The starting design was a 119-residue nanobody (VHH) against the T9SS type A sorting domain-containing protein of Flavobacterium hydrocarbonoxydans, possibly just one domain of it. The nanobody had no well-defined placement on the target. All structures and outcomes here were computed, and none was confirmed by experiment.

Target sequence: MTTKDGQVLQTCNTQLTLKSSYEAKLYPNPVQPGQTITVEADFPAEELETLQISIYSLSGKLIKTLKTSTSKTEIALPQATEGSTYLVLLQTANIKKSLKVIVNK

Starting design: QVQLVESGGGLVQPGGSLRLSCAASGFTLNNYENYWVRQAPGKGPEWLSHMSAGSDSAKYTDSVKGRFTISRDNAKNTLYLQMNSLKPDDTAVYYCVAFPDGPSGSGYWGQGTQVTVSS

Numbering runs sequentially along each chain and follows no antibody scheme. Each variant was built on, and compared with, the best design so far, called the working design. Swaps are always in the binder.

## Variant 1: E33K/Y35F/F99L

These swaps reversed a charge and removed a hydroxyl in CDR1, and replaced an aromatic ring in CDR3. None of the old residues had reliable contacts. The predicted binding outlook was neutral. The placement stayed uncertain, and the starting design was retained.

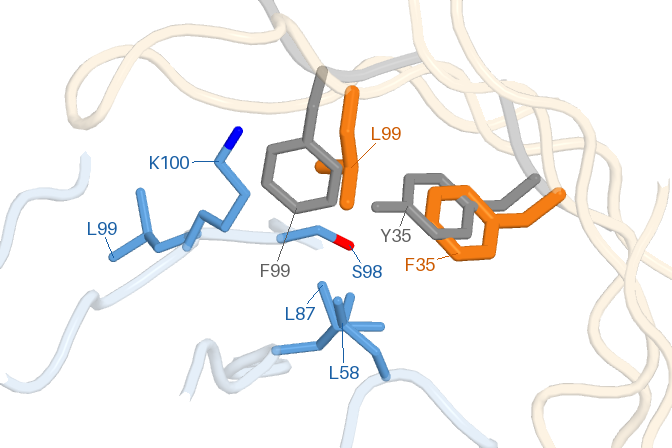
F99L and Y35F with target L58, L87, S98, L99 and K100, showing old side chains in gray, new ones in orange and target residues in blue. The close-ups each come from a single predicted structure, whose polar contacts are dashed; some don't hold up in repeat predictions, and the text doesn't count them.

## Variant 2: N30S

N30, in CDR1 and without an established partner, became a smaller polar residue. Relative to the working design, the swap left the predicted association about the same. No clear binding mode emerged, and it was not kept.

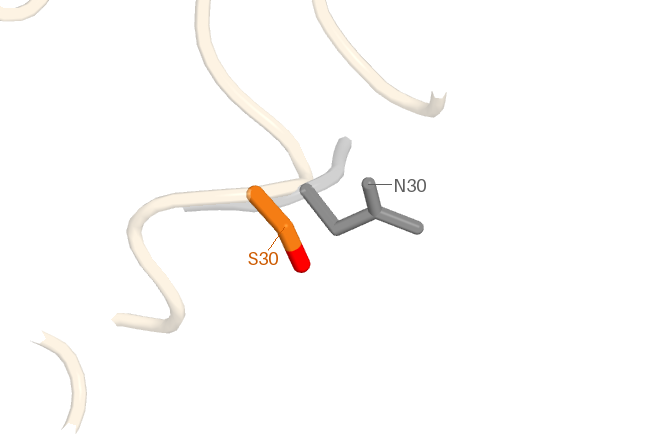
N30S, with no target residue near enough to be drawn.

## Variant 3: G102A

This swap added a methyl group to a CDR3 glycine whose contacts were unknown. Modelled binding held steady. The complex remained ill-defined, and glycine stayed.

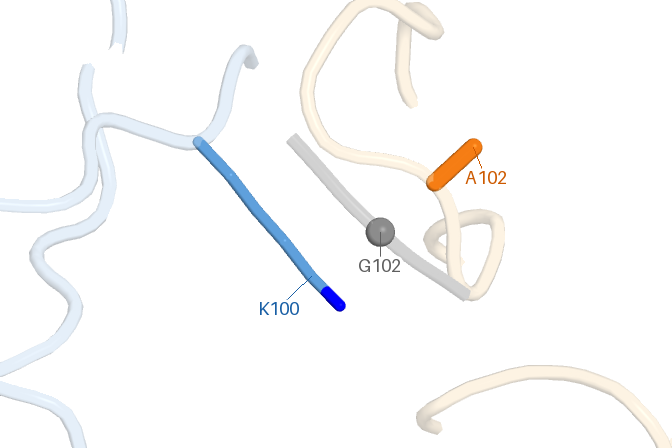
G102A beside target K100.

## Variant 4: F99D

F99, with no dependable contacts, gave way to a short, acidic side chain. The predicted binding outlook was negative, and the swap was dropped. Losing the ring or adding the charge may have been costly, but there was no trustworthy structure to check.

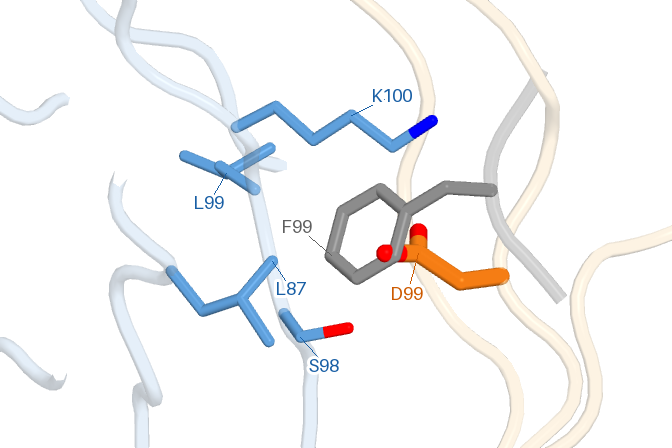
F99D with target L87, S98, L99 and K100.

## Variant 5: D101N/P103K

These swaps made CDR3 more positive and removed a proline, at two positions with no settled contacts. They did not appreciably alter the predicted association. The placement was still unresolved, and neither was kept.

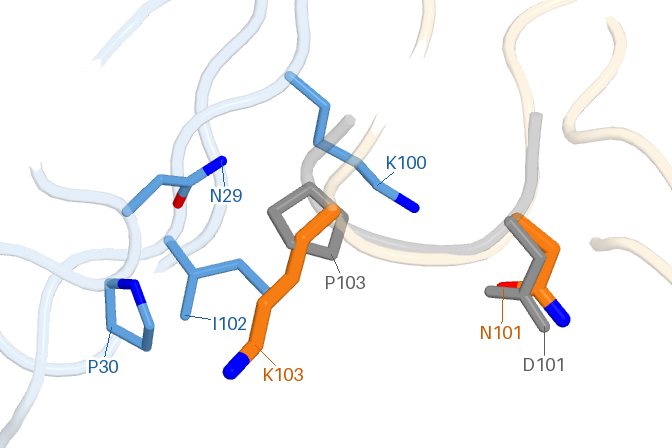
P103K and D101N with target N29, P30, K100 and I102, the old binder laid onto the new pose.

## Variant 6: D101E/S106E

One CDR3 acid was lengthened and another added, again where no partners could be assigned. Computed binding stayed level with the working design. No definite interface formed, and the pair was set aside.

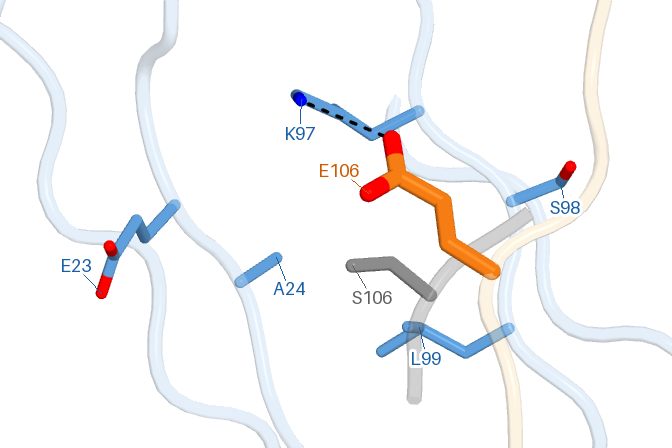
S106E with target E23, A24, K97, S98 and L99.

## Variant 7: F99D/G107D

Two aspartates entered CDR3 in place of residues with undetermined contacts. The outlook for predicted binding was unfavorable, and both were discarded. The placement remained doubtful, and since F99D had already fared worse alone, G107D could not be blamed separately.

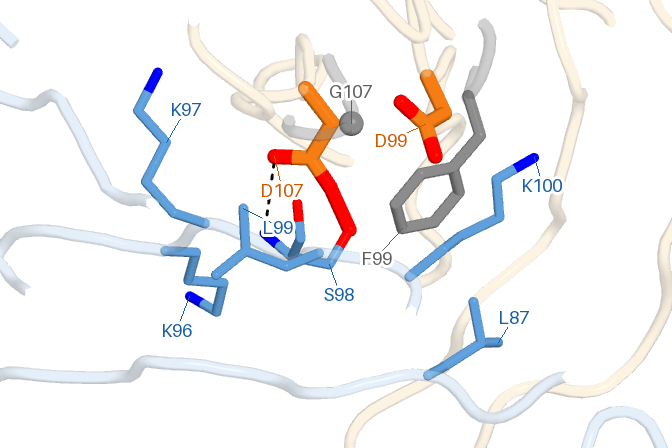
F99D and G107D with target L87, K96, K97, S98, L99 and K100.

## Variant 8: P103F/G107E

A CDR3 proline and glycine, neither with known partners, became an aromatic residue and an acid. Together they weakened the predicted association and were rejected. No reliable contacts explained the loss.

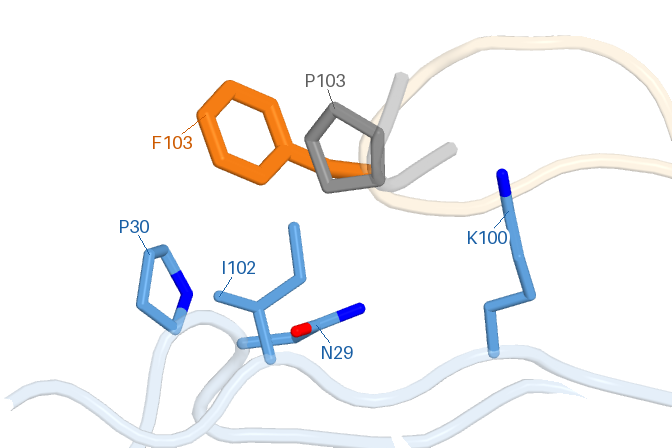
P103F with target N29, P30, K100 and I102.

## Variant 9: F99H

F99, still without defined contacts, was exchanged for a smaller, polar ring. Modelled binding improved, and this became the working design.

The nanobody now had a credible placement. H99 lay against target S98, L99 and K100 and hydrogen-bonded to the backbone of target S98. Histidine probably suited this strand because it can both pack and hydrogen-bond through its side chain. Phenylalanine and leucine offer only packing, while aspartate has little surface to pack with.

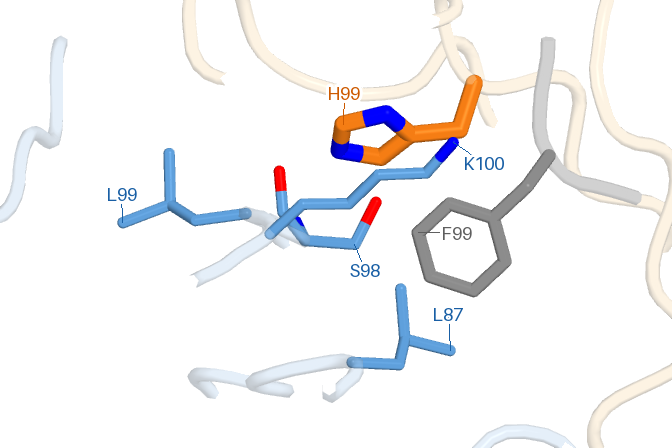
F99H with target L87, S98, L99 and K100.

## Variant 10: E33D/G105L

E33 in CDR1 had only grazed target K100, and G105 in CDR3 had brushed target S98 and L99. The predicted outlook for the pair was positive, and both were carried forward.

D33 formed a salt bridge with target K100, while L105 made only glancing contact with target S98, L99 and K100. The binder also shifted: its S104 gained a hydrogen bond to the backbone of target L26, and its P100 lost a backbone hydrogen bond to target K100. The shorter acid may have met the lysine better, though neither swap was tested alone.

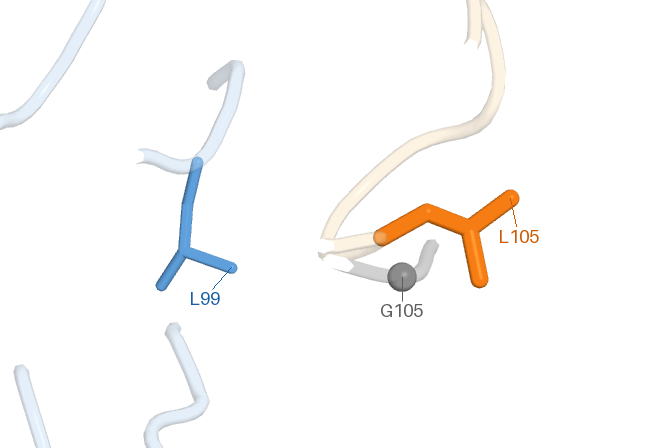
G105L beside target L99.

## Variant 11: H99N

H99 had been packing against target S98, L99 and K100, with hydrogen bonds to target S98, including its backbone. Relative to the working design, asparagine weakened the predicted association, so histidine stayed.

N99 kept the hydrogen bonds but lost the packing, and a new contact between binder W109 and target K97 did not compensate. This suggested that the ring's surface mattered as well as its polarity.

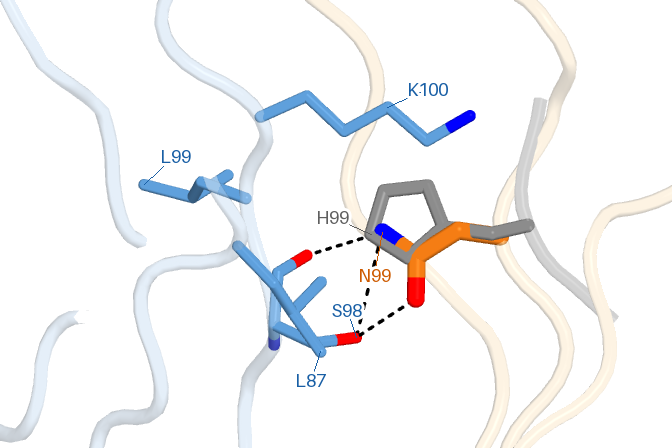
H99N with target L87, S98, L99 and K100.

## Variant 12: S106L

S106 in CDR3 had made only light contact with target K97, S98 and L99. With leucine there, computed binding improved, and the swap joined the working design.

L106 packed against target K97 and L99. A larger nonpolar side chain probably covered the target's leucine and the hydrocarbon stem of its lysine better than serine could. Glutamate had brought no gain here, although it was tried with another swap and before the binder had settled.

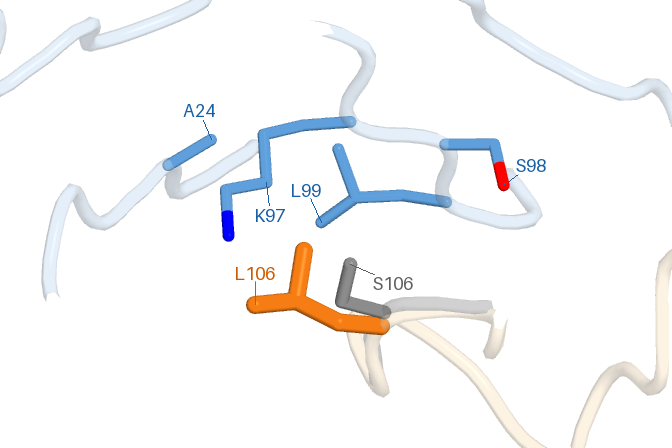
S106L with target A24, K97, S98 and L99.

## Variant 13: Y32N/A58T/G107A

Y32 in CDR1 and A58 in CDR2 had no persistent target contacts, while G107 shared a backbone-to-backbone hydrogen bond with target S98. The predicted binding outlook was favorable, and all three swaps were adopted.

A107 kept that bond and added packing against target S98, whereas N32 and T58 still lacked steady partners. Binder Y35 gained a hydrogen bond to the backbone of target L58, P100 recovered its bond to target K100, and H99 lost its bond to the backbone of target S98. The alanine methyl may have tightened the fit, but its share was not isolated.

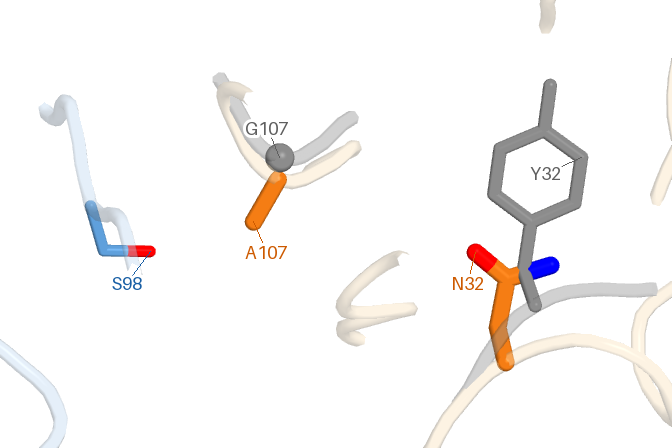
G107A and Y32N, with target S98.

## Variant 14: S57D

S57 in CDR2 had no lasting contact with the target. The swap left the predicted association essentially unchanged and was not kept. D57 found no steady partner either, which probably explained why the charge mattered little.

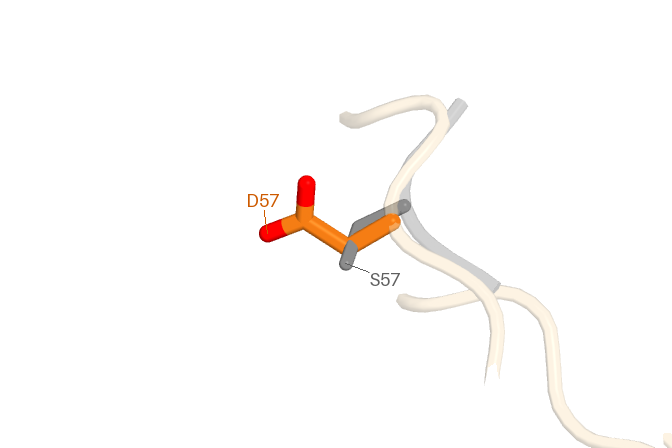
S57D, with no target residue within drawing range.

## Variant 15: Y35R/D101F

Y35 had packed against target L58 and L87 and hydrogen-bonded to the backbone of the former. D101 had only skimmed target K100. Modelled binding deteriorated sharply, and the variant was discarded.

The binder lost its defined placement. Arginine was probably a poor match for two leucines, and removing an acid near a lysine may have added to the cost.

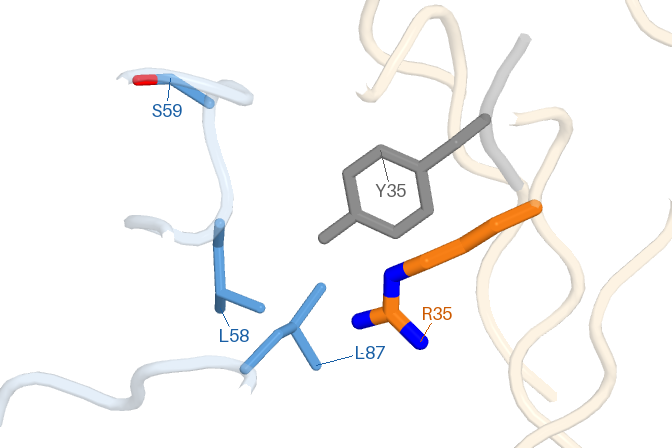
Y35R with target L58, S59 and L87.

## Variant 16: D33N/Y35S/K59R

D33 had held the salt bridge to target K100, Y35 had rested on target L58 and L87, and K59 in CDR2 had just reached target S59. The predicted outlook was strongly negative, and none of the swaps was kept.

Again no reliable placement remained. Asparagine cannot form a salt bridge, and serine cannot cover the leucines as a ring does. Both large losses involved replacing Y35, which pointed to its importance without isolating it.

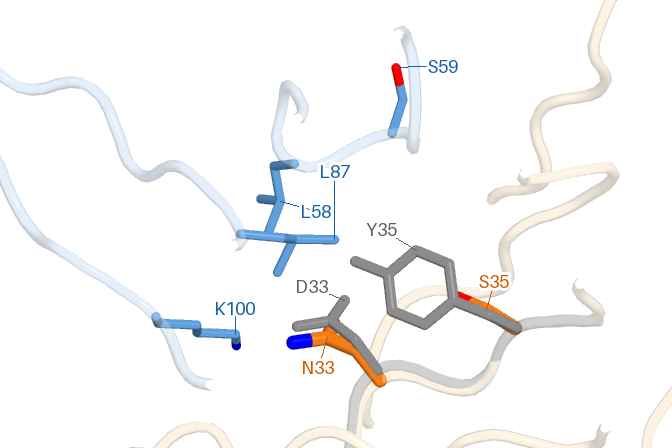
Y35S and D33N with target L58, S59, L87 and K100, the variant laid onto the earlier design's pose.

## Variant 17: N30Y/G102D

N30 had no stable target contact, and G102 had lightly touched target K100 and I102. The pair strengthened the predicted association and was carried forward.

Neither new residue made a steady contact. Binder L106 gained packing against target A24, while S104 lost hydrogen bonds to target L26, N29 and K100. The contacts did not clearly explain the gain, which may have come from an adjustment of CDR3.

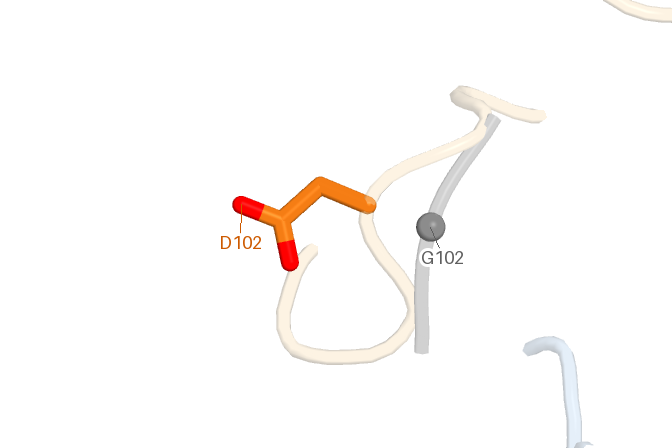
N30Y/G102D seen at position 102, with no target residue close enough to be drawn.

## The final design and the target's preferences

That variant was the best overall, carrying N30Y/Y32N/E33D/A58T/F99H/G102D/G105L/S106L/G107A. It had a confidently modelled interface and far better predicted binding than the start.

Final design: QVQLVESGGGLVQPGGSLRLSCAASGFTLYNNDNYWVRQAPGKGPEWLSHMSAGSDSTKYTDSVKGRFTISRDNAKNTLYLQMNSLKPDDTAVYYCVAHPDDPSLLAYWGQGTQVTVSS

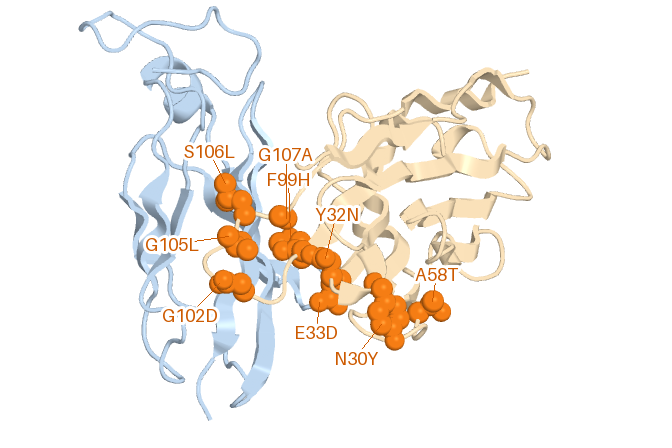
The whole final complex, with the target in pale blue, the binder in pale orange and side chains that differ from the start as orange spheres.

The predictions favored a CDR3 laid along the target strand from K96 to K100. The clearest preferences, each shown by single swaps, were histidine at binder position 99, for a ring that both packs and hydrogen-bonds, and leucine at 106, against target A24, K97 and L99. A small residue fitted at 107, where alanine paired its backbone with target S98.

Around target K100, the modelled interface favored acids. Binder D33 and D101 both formed salt bridges to it, P100 hydrogen-bonded to it through the backbone, and P103 packed against it and target N29 and I102.

The neighboring surface took mainly rings, with binder Y35 on target L58 and L87, and H50 on target L58 and S59. Untested framework residues completed the interface: W47 on target Y56, G60 and L87, P45 on target L89, Y95 on target K96, W109 on target L89, K96 and S98, and Q39 hydrogen-bonded to target Q91 and K96.

The predictions argued against aspartate or asparagine at binder position 99. On the weaker evidence of combined swaps, they also disfavored acids at 107, giving up the aromatic ring at 35, and removing the acids facing target K100 once the interface had formed.